User: How can a nanobody grip a site that mixes aromatic side chains, acids, amides and exposed backbone? The protein is an alpha/beta hydrolase from Phnomibacter.

Target: MHPIEWTMPDAGETLPQYAARLAAQIQHPQPILLGVSFGGMLATEISRIMPVQQTIIISSCKCKQELPAWMRTAGKLRLHKIIPYWMVTQFSSLNKYIFDTQSKAEDPYIKQMMLKDTHHLFVKRAVNMILTWQAQTPAHNIMHIHGRADKLLLPKRVQANYWLNDAGHFMIWNRADEVSQYINAILDSLVKG

Starting nanobody: QVQLQESGGGLVQAGGSLRLSCAKSGRASSAVVTGWFRQAPGKEREFVAAINWVSGDTNYADSVKGRFTILRDKGMNTAYLQMNSLEPEDTAVYYCAAIYLDDTSGRDFDFWGQGTQVTVSS

A model of the two together, with the target as the first chain:
């Protein structure tokens, strides 16, 4: 398993531009990508620019249309600098790690997917990338795991493949065993035994 | 190596009950969906019940709703089919099946057991 190291996004960098910079770290010709929340959106954009065996996203979105309406509206008004502090605090626990993994979900790296330290500048730039995201259609080859009680990325707007009942946005922390069961099933299904 | 192992079949009188068991092992251990199918003599195999191990969601054929209950025990990695109010028409070989994930394409299950005979006498 090879975690992708984050770097500070440049001012004004778009989500596809940042994804392209991070994709340069990927050594495998057809990796399996795993991303949570913002990391899932990055993994989605990486999947558009290189071959991948499978992308797995958790508590995330695959295109602009899966974002809540207020985020899409705020993106159109970005010239007015409308980023309230509550939005920054909601994104302060964004998972920025993307894993290139060929291993089971019980791998120690998967258990460490939670954000522990979040730079305020990183969050601000990540929020800008989300609000200005222009992808109109989902990337192909995405397996999406989502919580039915997610109040940040709304279930009614996403077309997830697999669901956890009564699970919120942070289910990777508080429902890790169940999320791992879905991840392991996906990984094992790719090994045609 | 046996990946799904059924047990609990047998002979029972109409109105009686049986409980079938299906233990997952090997490559089937990570399968998220376990189901039961049955095949009566001279008939096609038909769906009976399924459970998603993660969500707990269940699905039943109309012919068994209210009489059969599918259950799971994560600690034993075992699914059960509780069959109550059995009728002679329930007589069949019952197969446990498992698939890694629910699949909207309608593809066949990845793993199948050998089957266990259930016979309901009148």
């Amino acid at each position: 398993m090879h975690p992708i190291e984050w770097t500070m996004p440049d001012a004004g960098e778009t989500l596809p531009q940042y994804a392209a910079r991070l994709a340069a770290q990927i050594q495998h010709p057809q990796p399996i990508l795993l991303g949570v929340s913002f990391g899932g959106m990055l993994a989605t954009e990486i999947s558009r620019i290189m071959p991948v065996q499978q992308t797995i996203i958790i508590s995330s979105c695959k295109c602009k249309q899966e974002l809540p309406a207020w985020m899409r509206t705020a993106g159109k008004l970005r010239l007015h600098k409308i980023i309230p502090y509550w939005m920054v605090t909601q994104f302060s626990s964004l998972n920025k790690y993307i894993f290139d993994t060929q291993s089971k979900a019980e791998d120690p790296y998967i258990k460490q997917m939670m954000l522990k330290d979040t730079h305020h500048l990183f969050v601000k730039r990540a929020v800008n990338m989300i609000l200005t995201w222009q992808a109109q259609t989902p990337a192909h080859n995405i397996m999406h795991i989502h919580g039915r009680a997610d109040k940040l990325l709304l279930p009614k707007r996403v077309q997830a493949n697999y669901w956890l009942n009564d699970a919120g946005h942070f289910m990777i922390w508080n429902r890790a065993d169940e999320v791992s069961q879905y991840i392991n099933a996906i990984l094992d299904s790719l090994v045609k035994g | 190596q046996v990946q799904l192992q059924e047990s609990g079949g047998g002979l029972v009188q109409a109105g009686g009950s049986l409980r079938l068991s299906c233990a997952k092992s090997g490559r089937a251990s990570s399968a998220v969906v376990t189901g039961w199918f049955r095949q009566a003599p001279g008939k096609e195999r038909e769906f009976v019940a399924a459970i998603n191990w993660v969500s707990g969601d269940t699905n039943y054929a109309d012919s068994v709703k209210g009489r059969f209950t599918i259950l799971r025990d994560k600690g034993m990695n075992t699914a059960y089919l509780q069959m109550n109010s059995l009728e002679p028409e329930d007589t069949a070989v019952y197969y446990c099946a498992a698939i890694y994930l629910d699949d909207t394409s309608g593809r066949d299950f990845d793993f199948w057991g050998q089957g266990t005979q259930v016979t309901v006498s009148s």

Reply: It has to cover nonpolar surface while finding partners for the polar groups it buries. Here that means a target helix carrying Tyr182 and Asp188, and a strand running from Tyr162 to Leu164. Every structure and binding effect discussed is computed, not measured. Mutations are all in the nanobody, numbered sequentially rather than by an antibody scheme.

User: Ala28 in CDR1 has no steady target contact. What does Ala28Ser do to the strength of the complex?

Reply: It is predicted to weaken it greatly. The mutant finds no reliable binding position, which the contacts don't explain. The starting design remains the running best.

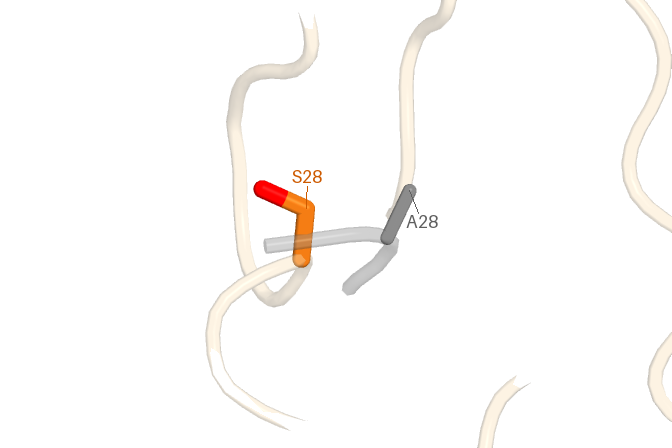
Ala28Ser overlaid on the starting pose, with old side chains gray, new ones orange and target residues blue in these close-ups, though none is near enough here. Only one of the repeated predictions is pictured each time, with dashes for its possible hydrogen bonds; a bond that most other predictions lack is treated as absent in the text.

User: Ile99 in CDR3 also lacks a steady contact. Is Ile99Lys expected to increase affinity?

Reply: Yes, an increase is expected, and this becomes the running best. Lysine makes no lasting contact either, but the binder's Tyr100 backbone and Asp102 now engage target Tyr162, and its Ser30 settles against target Asp188. Its Val54 and Leu101 lose some packing. The effect seems indirect, perhaps a repositioned loop.

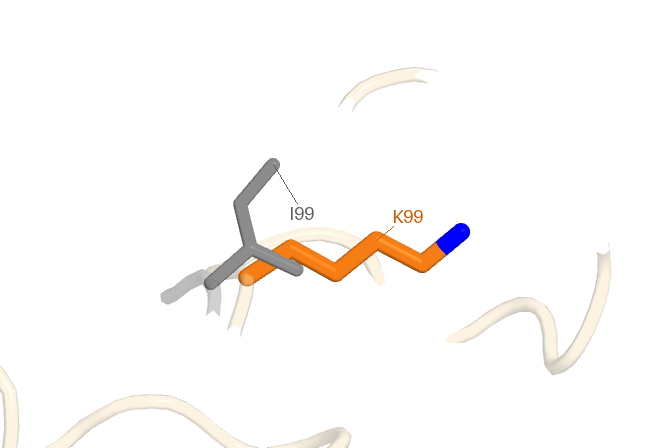
Ile99Lys, with no target residue close enough to draw.

User: Asp102 lies against target Tyr162 and Tyr182 and hydrogen-bonds to the Trp163 backbone. I only have budget for variants that improve binding. Does Asp102Asn qualify?

Reply: It doesn't; predicted binding goes down. Asparagine keeps both tyrosine contacts but bonds to the target's Asn161 backbone instead. The carboxylate is probably the better partner for Trp163.

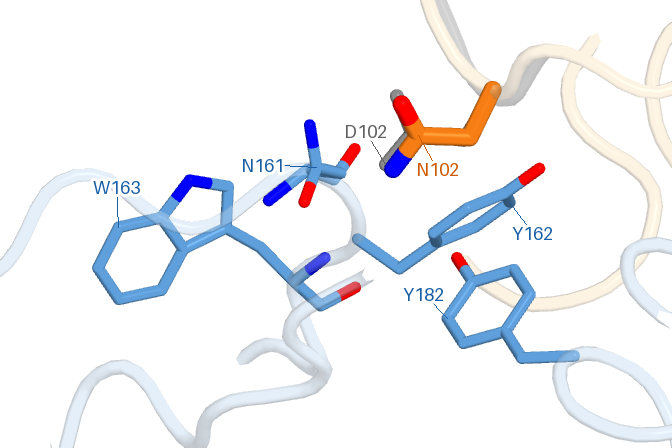
Asp102Asn with target Asn161, Tyr162, Trp163 and Tyr182.

User: Would Lys99Leu, back at that noncontacting position, disrupt binding?

Reply: Yes, modelled binding suffers. The packing seen with isoleucine returns, while hydrogen bonds from the binder's Tyr100 backbone to target Tyr162 and from its Asp57 to target Asn165 disappear. A greasy residue here seems to favor a poorer arrangement, so lysine stays.

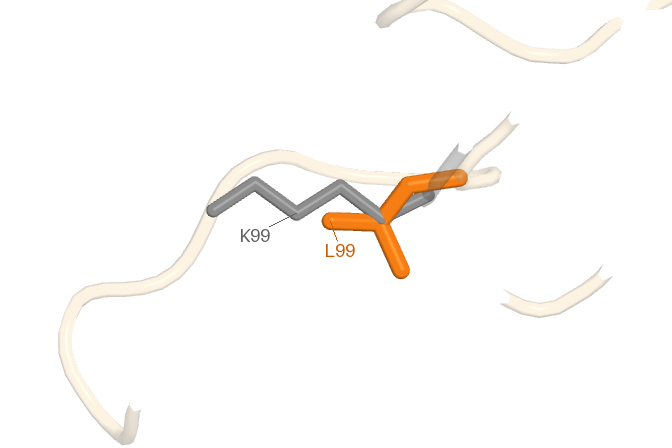
Lys99Leu, with no target residue within drawing range.

User: Ala28 still has no steady contact. With Lys99 present, should I expect Ala28Ser to leave binding intact, or change it?

Reply: Expect it to stay about intact. Serine also stays clear of the target, and it isn't kept. The contrast with its earlier result suggests that the starting pose is more fragile.

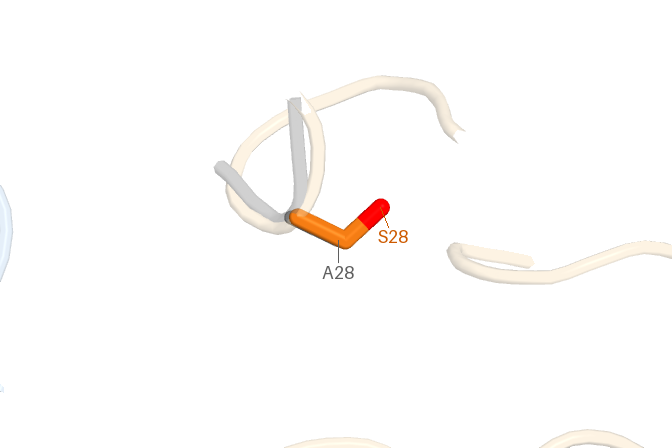
Ala28Ser, with no target residue near enough to show.

User: Tyr100 rests on target Ala185, Asp188 and Ser189, and its backbone bonds to Tyr162. How does Tyr100Phe alter recognition?

Reply: Predicted recognition is essentially unchanged. Phenylalanine keeps all those contacts, so the hydroxyl looks dispensable. Without a gain, tyrosine stays.

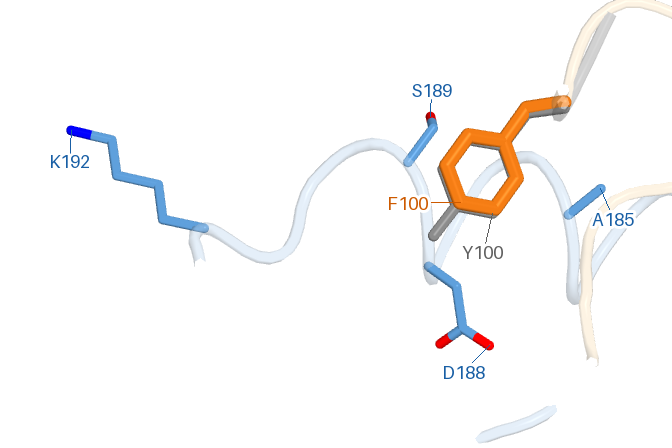
Tyr100Phe with target Ala185, Asp188, Ser189 and Lys192.

User: Leu101 now only grazes target Tyr162. What does Leu101Lys do to the strength of the complex?

Reply: It strengthens it in the predictions, giving a new running best. Lysine merely brushes the same ring, so contacts don't explain the gain. A charged tip may suit a mostly exposed position.

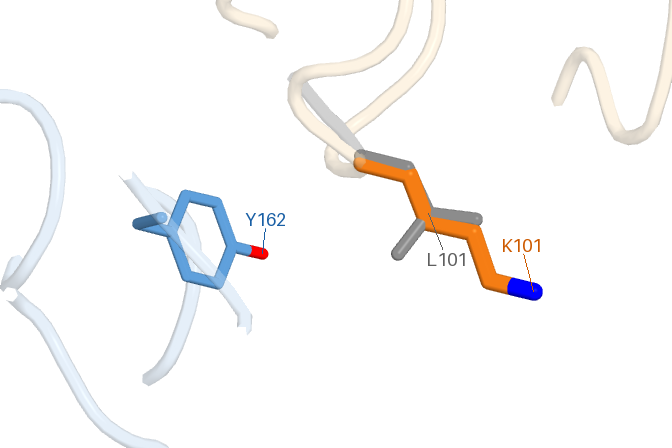
Leu101Lys beside target Tyr162.

User: Is Tyr100Asn, replacing the ring that lies on the target helix, expected to increase affinity?

Reply: No; a large decrease is expected, with no dependable docking arrangement. A small amide probably cannot cover the surface that tyrosine or phenylalanine does.

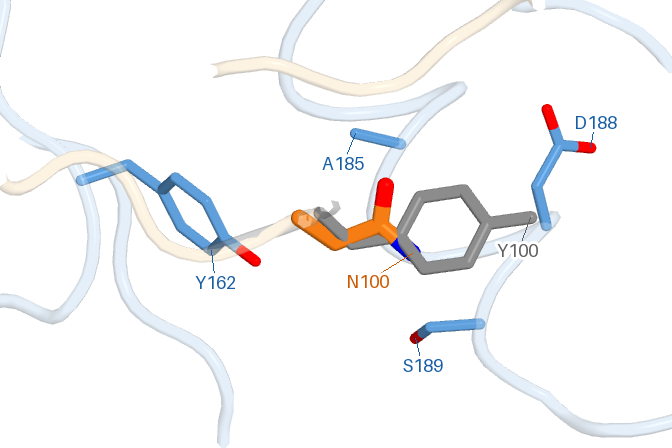
Tyr100Asn with target Tyr162, Ala185, Asp188 and Ser189.

User: Val54 in CDR2 nestles against target Glu178, Gln181 and Tyr182. Does Val54Leu qualify as an improvement?

Reply: It doesn't; predicted binding falls sharply, and no convincing complex emerges. Leucine is also nonpolar, so its extra length or different branching is the likely problem.

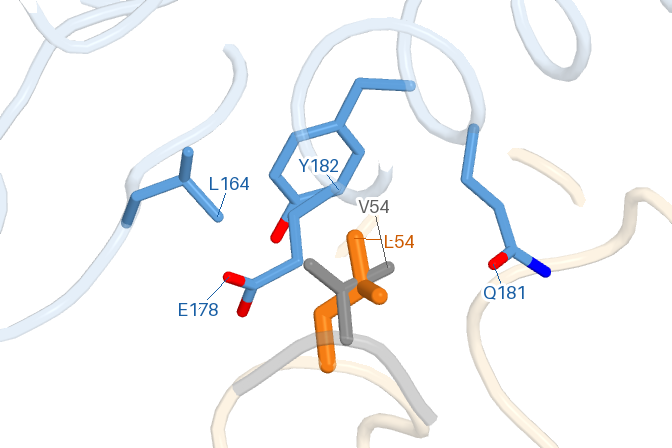
Val54Leu with target Leu164, Glu178, Gln181 and Tyr182.

User: Arg27 in CDR1 hydrogen-bonds to the backbone of target Val191. Would Arg27Gln disrupt binding?

Reply: No, modelled binding looks undisturbed. Glutamine loses that bond and just skims target Lys192, which the binder's Tyr100 now also contacts. The bond seems expendable or compensated, but with no gain, arginine stays.

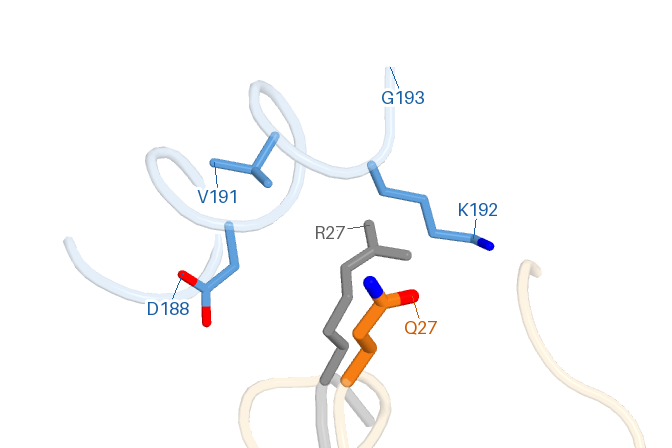
Arg27Gln with target Asp188, Val191, Lys192 and Gly193.

User: Should I expect Tyr100Val, at the same helix-facing ring, to leave binding intact, or change it?

Reply: Expect a change, much for the worse, with no trustworthy pose. Being hydrophobic is apparently insufficient: valine lacks a ring's reach and flat face.

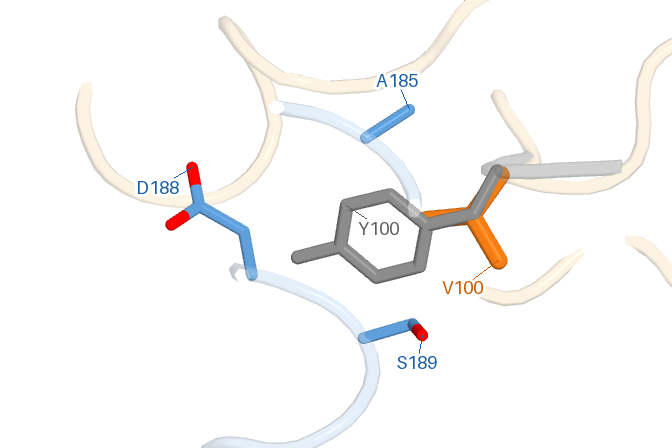
Tyr100Val overlaid on the earlier pose, with target Ala185, Asp188 and Ser189.

User: Val32 in CDR1 sits against target Tyr182. How does Val32Asn alter recognition?

Reply: Predicted recognition worsens greatly, and the binder finds no settled position. Burying an amide against that ring probably costs hydration without enough in return.

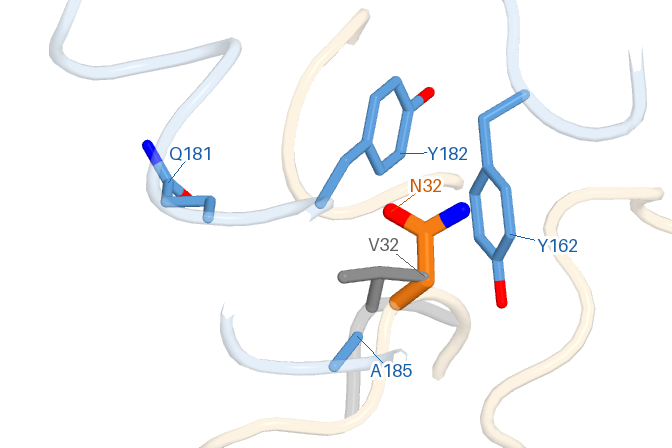
Val32Asn overlaid on the earlier pose, with target Tyr162, Gln181, Tyr182 and Ala185.

User: What does Val32Thr, at that same Tyr182 contact, do to the strength of the complex?

Reply: It weakens it greatly in the predictions, although threonine still meets target Tyr182. It has nearly valine's shape, with a hydroxyl replacing a methyl, which points to polarity as the trouble.

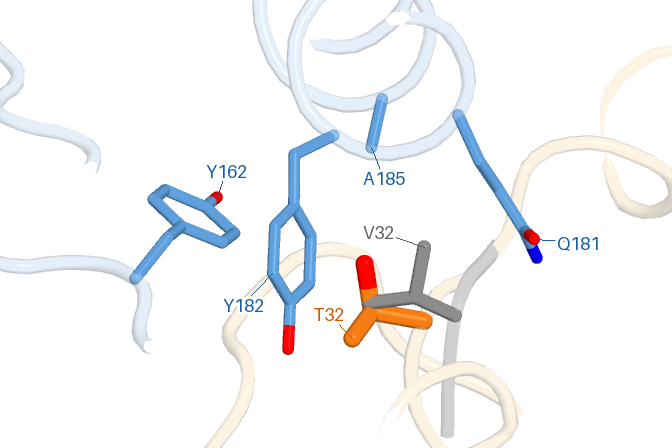
Val32Thr with target Tyr162, Gln181, Tyr182 and Ala185.

User: Ser55 in CDR2 lightly brushes target Asn165 and Tyr182, while Lys99 has no steady partner. Is Ser55Asn/Lys99Asp expected to increase affinity?

Reply: Yes, an increase is expected, and both join the running best. Asn55 hydrogen-bonds to target Tyr182 and the Trp163 backbone, and through its own backbone to Asn165. Asp99 stays out of contact, and the binder's Asp102 leaves target Tyr182. An amide linking strand and helix is a plausible cause, but neither mutation is tested alone.

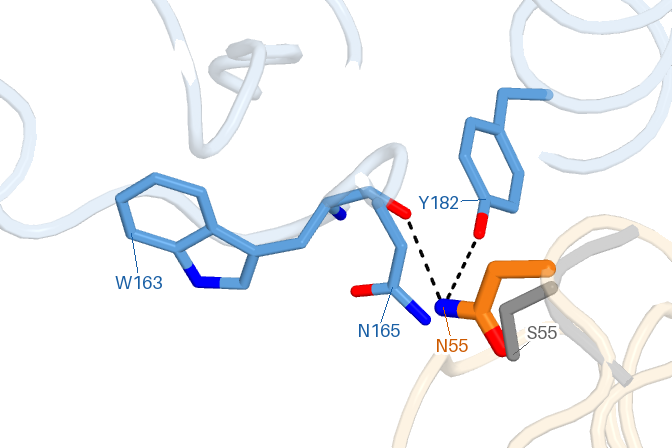
Ser55Asn with target Trp163, Asn165 and Tyr182.

User: Val54 still meets target Glu178, Gln181 and Tyr182. Does Val54Ala earn a place in my budget?

Reply: It doesn't; predicted binding goes down. Alanine keeps the latter two contacts but loses Glu178, while the binder's Arg27 picks up target Gly193. Alanine seems to underfill a space that leucine overfills.

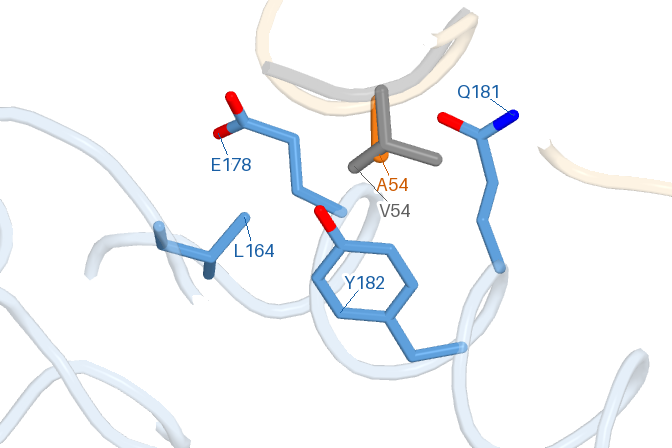
Val54Ala with target Leu164, Glu178, Gln181 and Tyr182.

User: Ser30 touches and hydrogen-bonds to target Asp188, and Val32 touches Tyr182. Would Ser30Thr/Val32Leu disrupt binding?

Reply: Yes, predicted binding is badly disrupted. Thr30 keeps serine's contacts, Leu32 additionally reaches target Tyr162, Gln181 and Ala185, and the binder's Asp102 regains Tyr182. But its Asn52 loses a hydrogen bond to target Tyr182, and its Asn55 loses those to Trp163 and Asn165. Leucine's bulk may push CDR2 away, though threonine could share the blame.

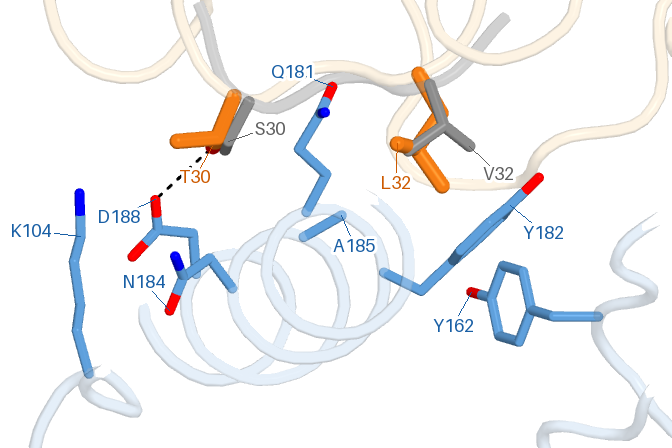
Ser30Thr/Val32Leu with target Lys104, Tyr162, Gln181, Tyr182, Asn184, Ala185 and Asp188.

User: Lys101 has only a glancing contact with target Tyr162. Should I expect Lys101Ser to leave binding intact, or change it?

Reply: Expect a change for the worse. Serine grazes the same ring, so the contacts offer no explanation. Polarity alone seems insufficient; lysine's charge or length may matter.

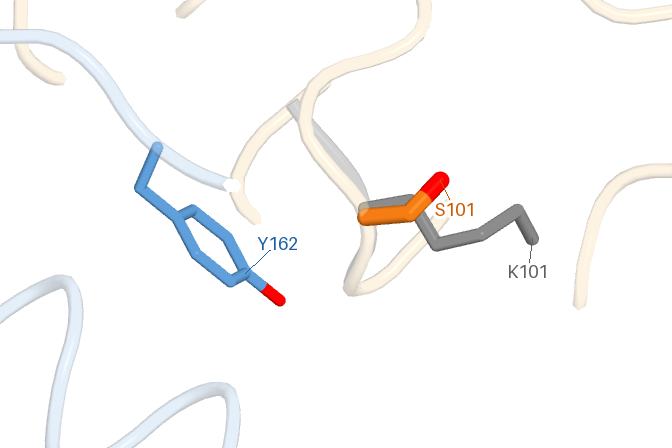
Lys101Ser beside target Tyr162.

User: Asn52 in CDR2 hydrogen-bonds to target Tyr182, and Tyr100 still covers the helix and bonds to Tyr162. How does Asn52Asp/Tyr100His alter recognition?

Reply: Predicted recognition worsens greatly. Asp52 keeps its bond and also presses against Tyr182, and His100 keeps tyrosine's contacts, but the binder's Asp102 loses its bond to the target's Trp163 backbone. A partly buried charge or the smaller, more polar ring could be responsible; the two can't be separated.

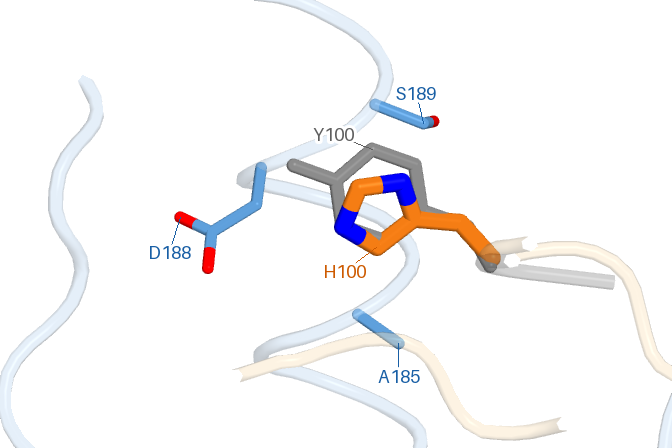
Tyr100His with target Ala185, Asp188 and Ser189.

User: Which design comes out best overall?

Reply: The one carrying Ser55Asn/Ile99Asp/Leu101Lys. It is predicted to bind far better than the start, with a confidently modelled interface.

Final nanobody: QVQLQESGGGLVQAGGSLRLSCAKSGRASSAVVTGWFRQAPGKEREFVAAINWVNGDTNYADSVKGRFTILRDKGMNTAYLQMNSLEPEDTAVYYCAADYKDDTSGRDFDFWGQGTQVTVSS

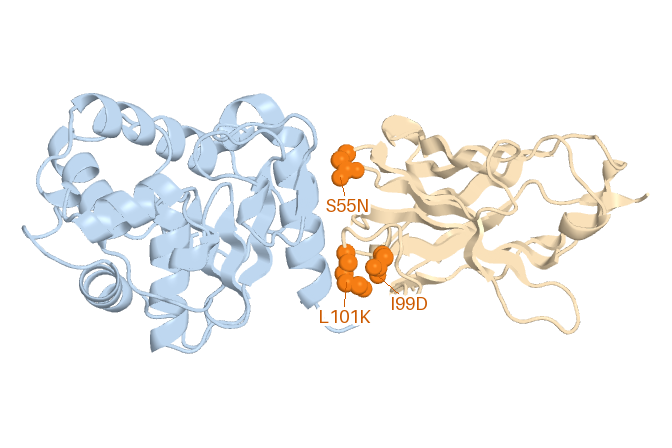
The final complex, with the target pale blue, the binder pale orange and side chains that differ from the start as orange spheres.

User: So what does this target want from a binder?

Reply: The predictions favor closely fitted nonpolar contacts along the target helix. That means valine at binder positions 32 and 54, both against target Tyr182, and tyrosine or phenylalanine at 100, over target Ala185, Asp188 and Ser189.

Around these they favor hydrogen bonds. The binder's Asn52 and Asn55 meet target Tyr182, its Asn55 and Asp102 meet the Trp163 backbone, and its Tyr100 backbone meets Tyr162. Its Ser30 and Asp57 pair with target Asp188 and Asn165. Away from firm contact, the better designs have a charged residue at binder position 99 and lysine at 101, while 27 tolerates glutamine.

They argue against polar residues at 32, resizing 54, small side chains at 100, neutralizing 102, isoleucine or leucine at 99, and added packing that comes at the cost of hydrogen bonds to the target's strand.